# Mutations in a nanobody designed against UPF0102 protein CO048_01930

The target was UPF0102 protein CO048_01930 from Candidatus Roizmanbacteria.

Target sequence: MTNQAIGRGGETIAKNYLINQGFTVLHKNYRTKGGEIDIIAKKEKTIYFIEVKTRYDDTKGKPYEAVDKRKVIHLQRAANFFLLKNPAKDYKLKIGVISILLEKKEIRFYEDLSWSS

Starting nanobody, numbered sequentially rather than by an antibody scheme: QVQLVESGGGSVQAGGSLRLSCAASGVTSSINAMGWFRQAPGKQREFVAAIFLSDGDTYYADSVKGRFTITRDNAKNTMYLQMDSLKPEDTAVYYCNALDWSPDGRIKHYWGQGTQVTVSS

Here is the predicted structure of the unmutated complex.
């Protein structure tokens, strides 16, 4: 199974998980000149910029990790572009990670990550 | 509190140029971007251009790309929009905008009062 096929499958799984959890998914693969956001979703006056981490198994450990500084910069740039085009007065903005282990069929959502990992 | 004051609007013939200014006060580190929007009579306010304060990167609407240039003077806390090759369809009230967000805060959008640009054929 290629990394690209794993990633696309993981993003679909993450989208469905979020919908089942009551989120509204606003965008998948939101691309700007400054960066890409895997999923943009909202729930309860909060917009979530979500990174999807997918692995087949946990032989290299679980796919959980904090968003690194370089990724934060790219997420910030994409967030600015999104928010200029889509005003969201009085919303909170959060980074989230959805980690997926395909073999074990485990999905975890880490929704309260720091922007400055 | 962030306050934005636009200037530089006016009337010009098609093909002409104008330079808009937006003087900003109360700018904090949570201001991430500044930009220009415009609203023609009877239409919705639309995005024109933006500049990101962290690195100076710029973005433009397709309708103005290549004709408009956004810049910022950090020392004066002033943002500019150089508008060249103006067309009658550029006629609008131009608003400067600042985007404020941080991990611990809520998203805020600050707007100026607007400056009129009129392009006659």
């Amino acid at each position: 199974m290629t990394n690209q096929a794993i990633g696309r499958g993981g993003e679909t799984i993450a989208k469905n998980y979020l919908i089942n959890q009551g989120f509204t998914v606003l965008h998948k693969n939101y691309r700007t000149k400054g960066g890409e956001i895997d999923i943009i979703a909202k729930k309860e006056k909060t917009i979530y910029f979500i990174e999807v981490k997918t692995r087949y198994d946990d032989t290299k450990g679980k796919p959980y990790e904090a968003v690194d500084k370089r990724k934060v910069i790219h997420l910030q740039r994409a967030a600015n572009f999104f928010l200029l085009k889509n005003p969201a007065k009085d919303y909170k903005l959060k980074i989230g990670v959805i980690s997926i282990l395909l073999e074990k069929k485990e999905i975890r959502f880490y929704e309260d990550l720091s922007w400055s990992s | 509190q962030v306050q934005l004051v636009e200037s530089g609007g006016g009337s010009v013939q098609a093909g002409g140029s104008l330079r808009l200014s937006c003087a900003a006060s109360g700018v904090t580190s949570s201001i991430n971007a500044m930009g220009w929007f415009r609203q023609a009579p009877g239409k919705q306010r639309e995005f024109v251009a933006a500049i990101f304060l962290s690195d100076g990167d710029t973005y433009y609407a397709d309708s103005v790309k290549g004709r408009f240039t956004i810049t910022r003077d950090n020392a004066k806390n002033t943002m500019y929009l150089q508008m060249d090759s103006l067309k009658p369809e550029d006629t609008a009230v131009y608003y400067c905008n600042a985007l404020d967000w941080s991990p611990d805060g809520r998203i805020k959008h600050y707007w100026g009062q607007g400056t009129q640009v009129t392009v006659s054929s």

Every structure and effect reported here was computed by prediction, and none was measured.

## 1. Lys108→Ile

The starting nanobody served as the first template, the best design so far. Its Lys108, in CDR3, formed a salt bridge with the target's Asp90. The predicted verdict on Lys108→Ile was a large loss, and the model could not place the variant reliably. Isoleucine has no charge to offer aspartate, so the missing ion pair was a plausible cause.

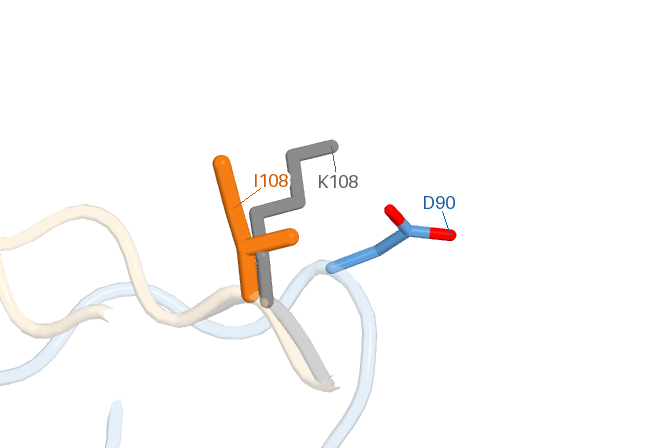
Lys108→Ile beside Asp90, with the old side chain gray, the new one orange and target residues blue. Each close-up shows one of several predicted models, with close polar atoms joined by dashes; only those that persist from model to model count as bonds in the text.

## 2. Asp57→Ile + Arg106→Asp

Asp57 in CDR2 paired with the target's Arg77, while Arg106 in CDR3 lay against target Asp90 and Lys92, hydrogen-bonding to the Asp90 backbone. Computed against the template, the double mutation was negative for binding. No dependable complex emerged, and the effects of the two charge changes could not be separated.

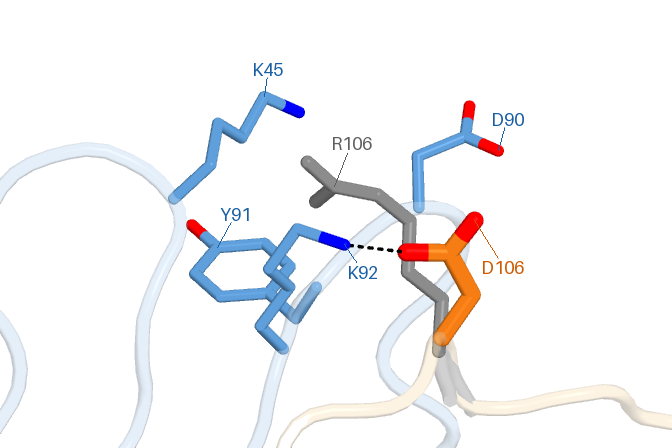
Arg106→Asp with target Lys45, Asp90, Tyr91 and Lys92.

## 3. Leu99→Gly

Leu99 in CDR3 rested on Asn80, Leu83 and Leu84 of a target helix. For predicted binding, glycine was strongly detrimental. The variant's position on the target became uncertain, probably because removing the side chain uncovered a hydrophobic patch and loosened the loop.

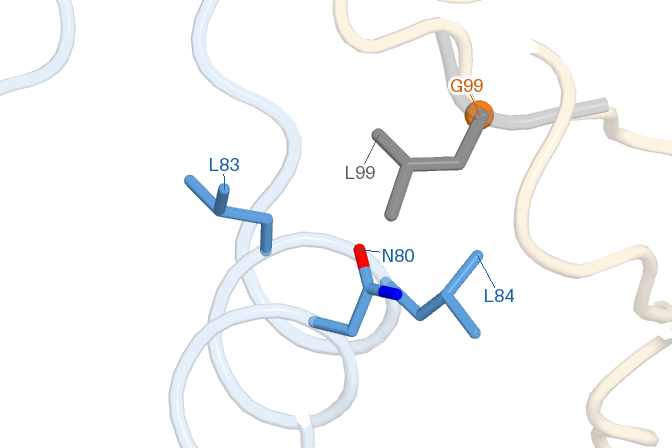
Leu99→Gly with target Asn80, Leu83 and Leu84.

## 4. Ser102→Thr

Ser102 in CDR3 had no consistent contact with the target. Predicted affinity fell sharply with threonine, and no reliable binding mode was found. The contacts did not explain this, although a β-branched residue may have altered the loop's shape.

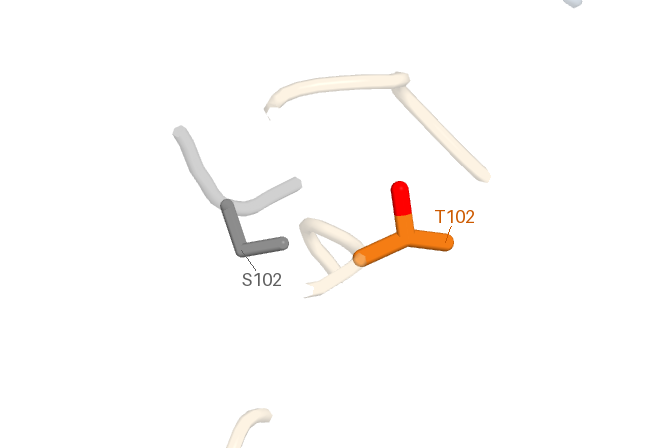
Ser102→Thr superposed on the template's pose, with no target residue near enough to draw.

## 5. Asp55→Tyr + Tyr59→Lys

In CDR2, Asp55 made a salt bridge with the target's Arg77, and Tyr59 lay against target Lys33 and Phe81. The modelled verdict was neutral, so the template stayed. Tyr55 leaned on target Ile73 and Arg77, while Lys59 retained only Phe81. New packing may have offset the lost salt bridge and other lost contacts.

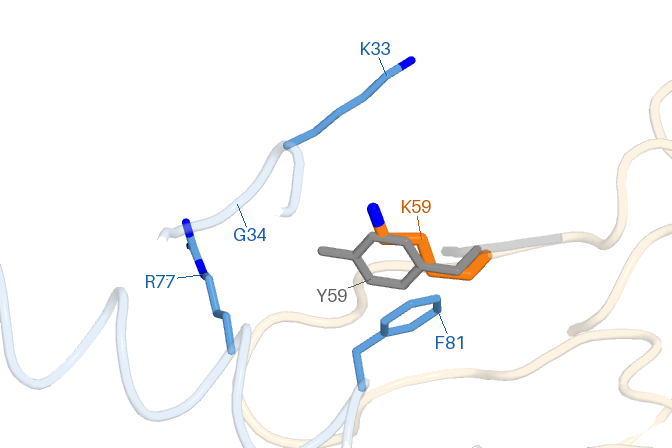
Tyr59→Lys with target Lys33, Gly34, Arg77 and Phe81.

## 6. Phe52→Leu + Arg106→Asp

Phe52 in CDR2 covered the target's Arg77, Asn80 and Phe81, and Arg106 met target Asp90 and Lys92. The computed outcome was positive for binding, and this variant became the template.

Leu52 kept Arg77 and Asn80, while the binder's Phe47 took up Phe81 and its Ala50 reached Leu84. Asp106 formed a salt bridge with Lys92, despite lying near the like-charged Asp90. Either a better seat on the helix or the new ion pair could have been responsible, since neither mutation was tested alone.

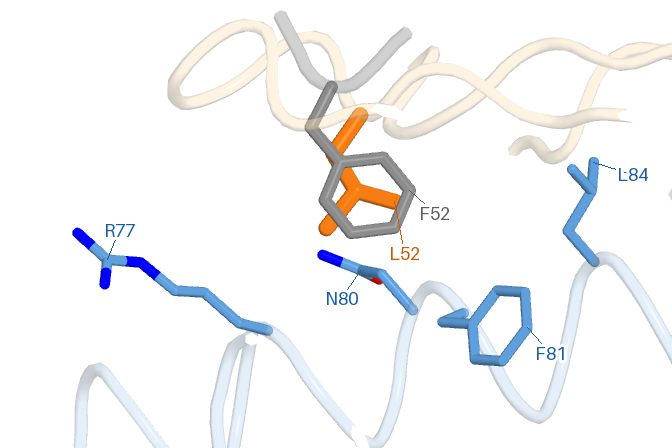
Phe52→Leu with target Arg77, Asn80, Phe81 and Leu84.

## 7. Asp57→Ile

In the new template, Asp57 touched the target's Lys33 and no longer paired with Arg77. As far as modelled binding went, isoleucine was beneficial, and it was carried forward.

Ile57 lay against both Lys33 and Arg77, and the binder's Tyr59 reached target Thr32. Lysine and arginine have long hydrocarbon stems, which probably suited a nonpolar neighbour better than an unpaired carboxylate. Both mutations from round 2 were now in the template, suggesting that their effects depended on residue 52.

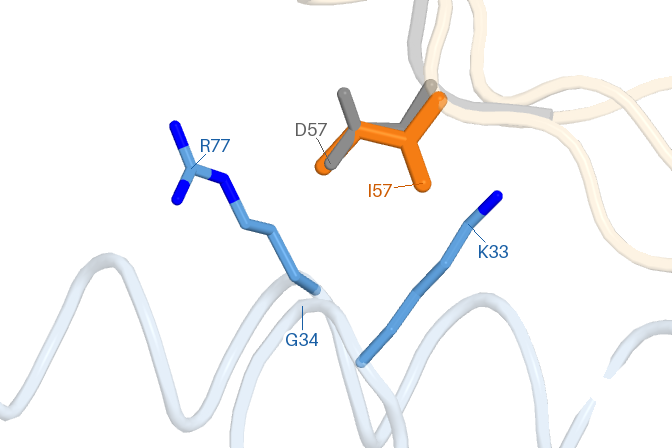
Asp57→Ile with target Lys33, Gly34 and Arg77.

## 8. Leu52→Phe + Trp101→Phe

Leu52 contacted the target's Arg77 and Asn80. Trp101 in CDR3 hydrogen-bonded to Asn80 and rested on target Leu93 and Trp115. Predicted affinity dropped steeply, and the complex could not be modelled with confidence. Restoring Phe52 alongside Ile57 and Asp106 recreated the unfavorable combination of round 2, though Phe101 may also have contributed.

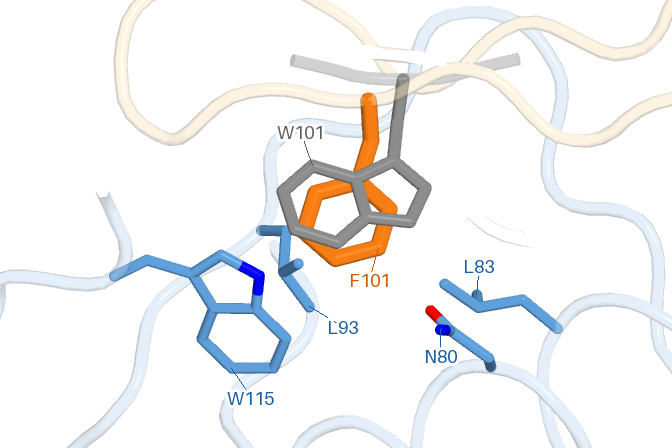
Trp101→Phe with target Asn80, Leu83, Leu93 and Trp115.

## 9. Ala33→Asn + Ala50→Ile

Ala33 in CDR1 and Ala50 in CDR2 both touched the target's Leu84. The pair was judged a large loss in predicted binding, with no trustworthy placement. Leu84 apparently fitted closely against these small residues, and either larger replacement could have crowded it.

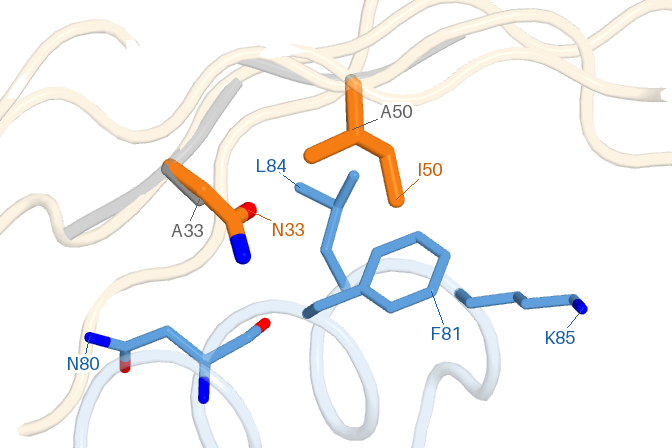
Ala33→Asn + Ala50→Ile superposed on the template's pose, with target Asn80, Phe81, Leu84 and Lys85.

## 10. Asn97→Phe + Trp101→Thr

Asn97 in CDR3 only grazed the target's Leu84, while Trp101 engaged target Asn80, Leu93 and Trp115. Relative to the template, the computed result was strongly negative.

Phe97 pressed on Leu84, and Thr101 kept Leu93 and Trp115, hydrogen-bonding to the latter. However, the binder's Phe37, Phe47 and Tyr59 lost their respective contacts with Lys85, Phe81 and Thr32. Added bulk at Leu84 may have tilted the nanobody, but neither mutation was isolated.

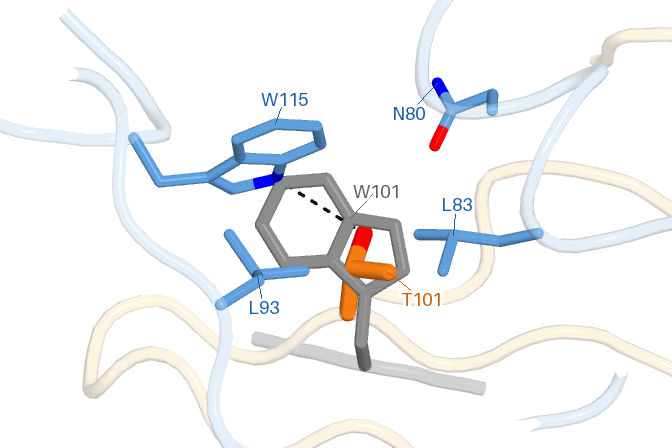
Trp101→Thr with target Asn80, Leu83, Leu93 and Trp115.

## 11. Ala50→Tyr

The methyl group of Ala50 sat against the target's Leu84. Tyrosine was highly detrimental to expected binding and left the docking unresolved. This single mutation supported the inference from round 9 that position 50 had little spare room.

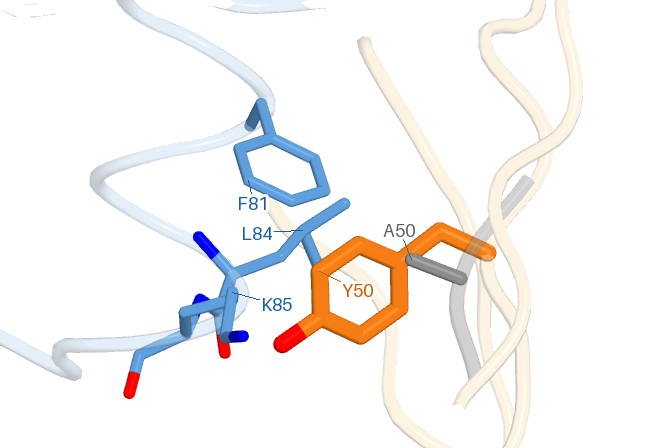
Ala50→Tyr with target Phe81, Leu84 and Lys85.

## 12. Leu52→Asp + Ile57→Asp

Leu52 and Ile57 flanked the target's Arg77, also touching its Asn80 and Lys33, respectively. Predicted affinity went far down with two aspartates. Asp52 hydrogen-bonded to Asn80 and Asp57 only brushed Lys33, but neither paired with Arg77. The three aromatic contacts lost in round 10 disappeared here too. This basic patch seemed to favor nonpolar cover over additional negative charge.

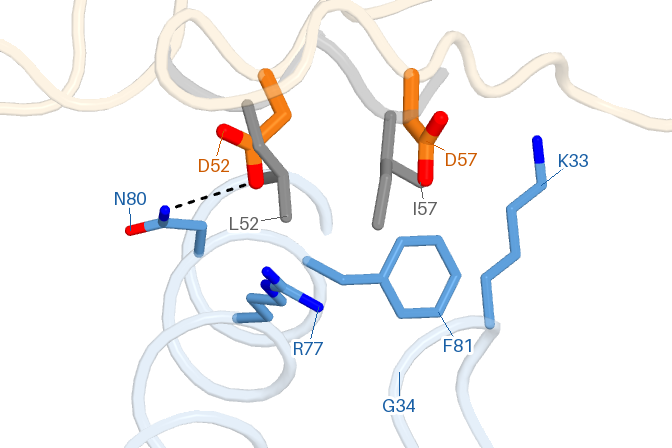
Leu52→Asp + Ile57→Asp with target Lys33, Gly34, Arg77, Asn80 and Phe81.

## 13. Gly35→Thr + Leu99→Ile

Gly35 in CDR1 lay just within reach of the target's Leu84, and Leu99 rested on target Asn80 and Leu83. The prediction showed a heavy loss and no credible complex. Threonine may have crowded Leu84, or isoleucine's branching may have fitted the helix poorly.

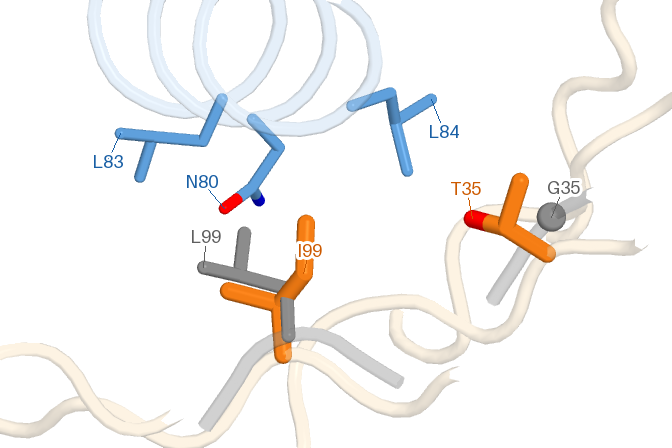
Gly35→Thr + Leu99→Ile with target Asn80, Leu83 and Leu84.

## 14. Trp101→Ile

Trp101 still bonded to the target's Asn80 and lay on its Leu93 and Trp115. Compared with the template, isoleucine was computed to improve binding, and it was adopted.

Ile101 kept only Leu93, but the rest of CDR3 engaged the target's strand more fully. Asp104 made a backbone hydrogen bond to Lys92, Gly105 paired backbone to backbone with Leu93, and Ile107 gained contact with Lys92. Asp106 also lost its close approach to Asp90. A compact hydrophobic residue probably let the loop settle along the strand. The partner mutations in rounds 8 and 10 prevented a fair comparison with phenylalanine or threonine.

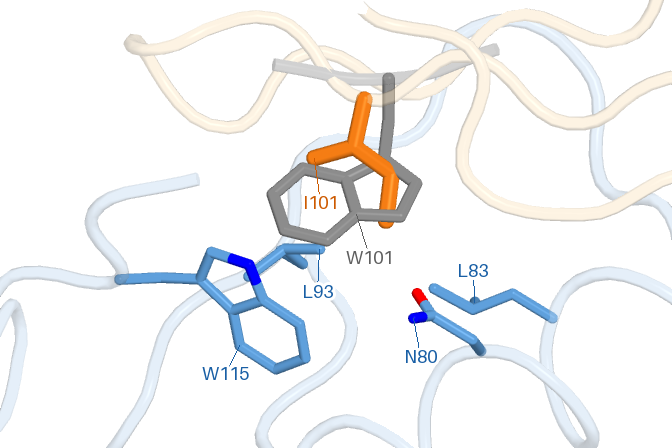
Trp101→Ile with target Asn80, Leu83, Leu93 and Trp115.

## 15. Met34→Thr + Leu53→Ser

Met34 in CDR1 scarcely reached the target's Leu84, and Leu53 in CDR2 had no lasting target contact. The pair was neutral for modelled binding and was not kept. Thr34 and Ser53 remained just as peripheral, which probably explained the tolerance.

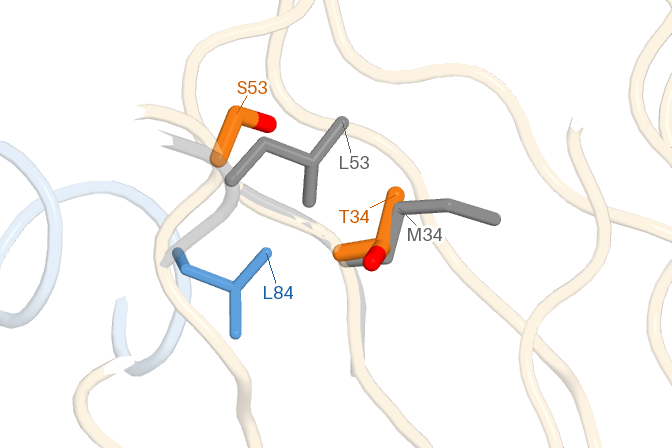
Met34→Thr + Leu53→Ser with target Leu84.

## 16. Met34→Thr

Met34, with its marginal contact to the target's Leu84, was next mutated alone. Predicted affinity stayed about the same, and the template stood. Thr34 again only skimmed Leu84, and the binder's Asn32 gained a hydrogen bond to target Asn80 without evident benefit. Together with round 15, this implied that Leu53→Ser also mattered little.

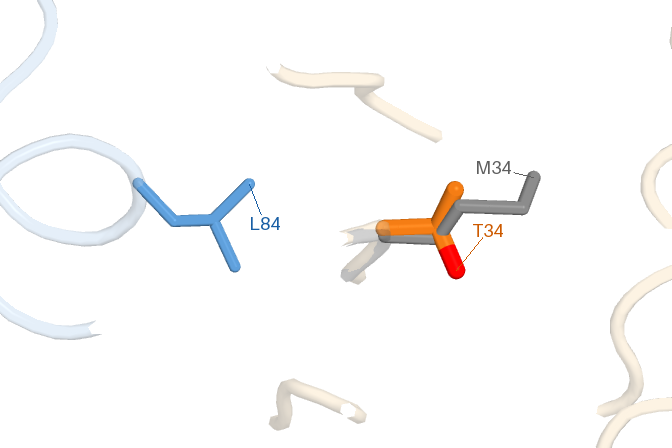
Met34→Thr with target Leu84.

## 17. Ser30→Gly

Ser30 in CDR1 made no stable contact with the target. The computed verdict on glycine was neutral, so it was not retained. Gly30 also stayed clear of the interface, and the bond from binder Asn32 to target Asn80 reappeared, again with no apparent advantage.

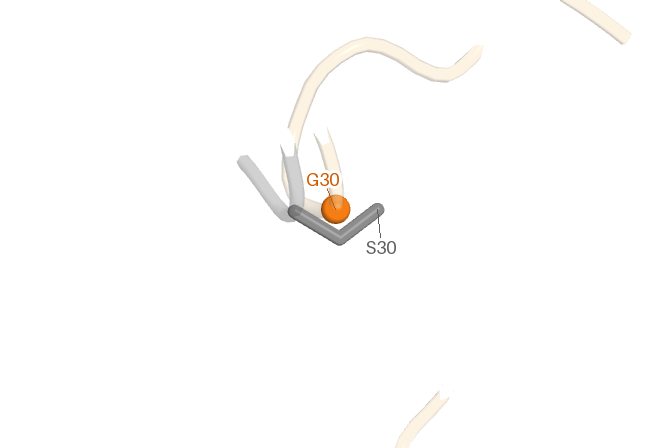
Ser30→Gly, with no target residue near enough to draw.

## The resulting design and the target's preferences

The best design came from round 14 and carried Phe52→Leu + Asp57→Ile + Trp101→Ile + Arg106→Asp. Its interface was modelled confidently, and its predicted binding was far better than that of the starting nanobody.

Final sequence: QVQLVESGGGSVQAGGSLRLSCAASGVTSSINAMGWFRQAPGKQREFVAAILLSDGITYYADSVKGRFTITRDNAKNTMYLQMDSLKPEDTAVYYCNALDISPDGDIKHYWGQGTQVTVSS

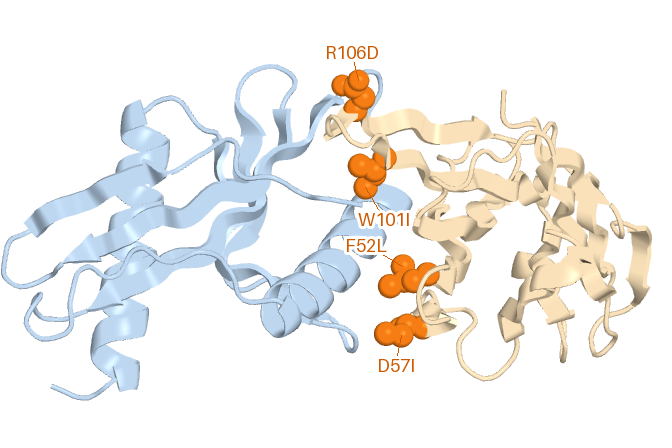
The whole final complex, with the target pale blue, the binder pale orange and side chains that differ from the start as orange spheres.

On the target's helix, the predictions favored small residues around Leu84 (binder Ala33, Gly35 and Ala50) and leucine at binder position 99 over Asn80 and Leu83. The framework aromatics Phe37, Phe47 and Trp111, never mutated, covered target Phe81, Lys85 and Pro87. Around target Arg77 and Lys33, the favored arrangement was aliphatic Leu52 and Ile57, with Asp55 supplying a salt bridge that appeared replaceable.

Along the target's Tyr91 to Leu93 strand, the predictions favored backbone pairing by CDR3, with compact hydrophobic residues at 101 and 107. Asp106 faced target Lys92, although its own contribution was never isolated. Lys108 and Ser102, each tested only in the starting design, appeared worth preserving. Positions 30, 34 and 53 tolerated the changes tried. The predictions disfavored added bulk around Leu84, loss of the Leu99 side chain, and extra carboxylates at 52 and 57.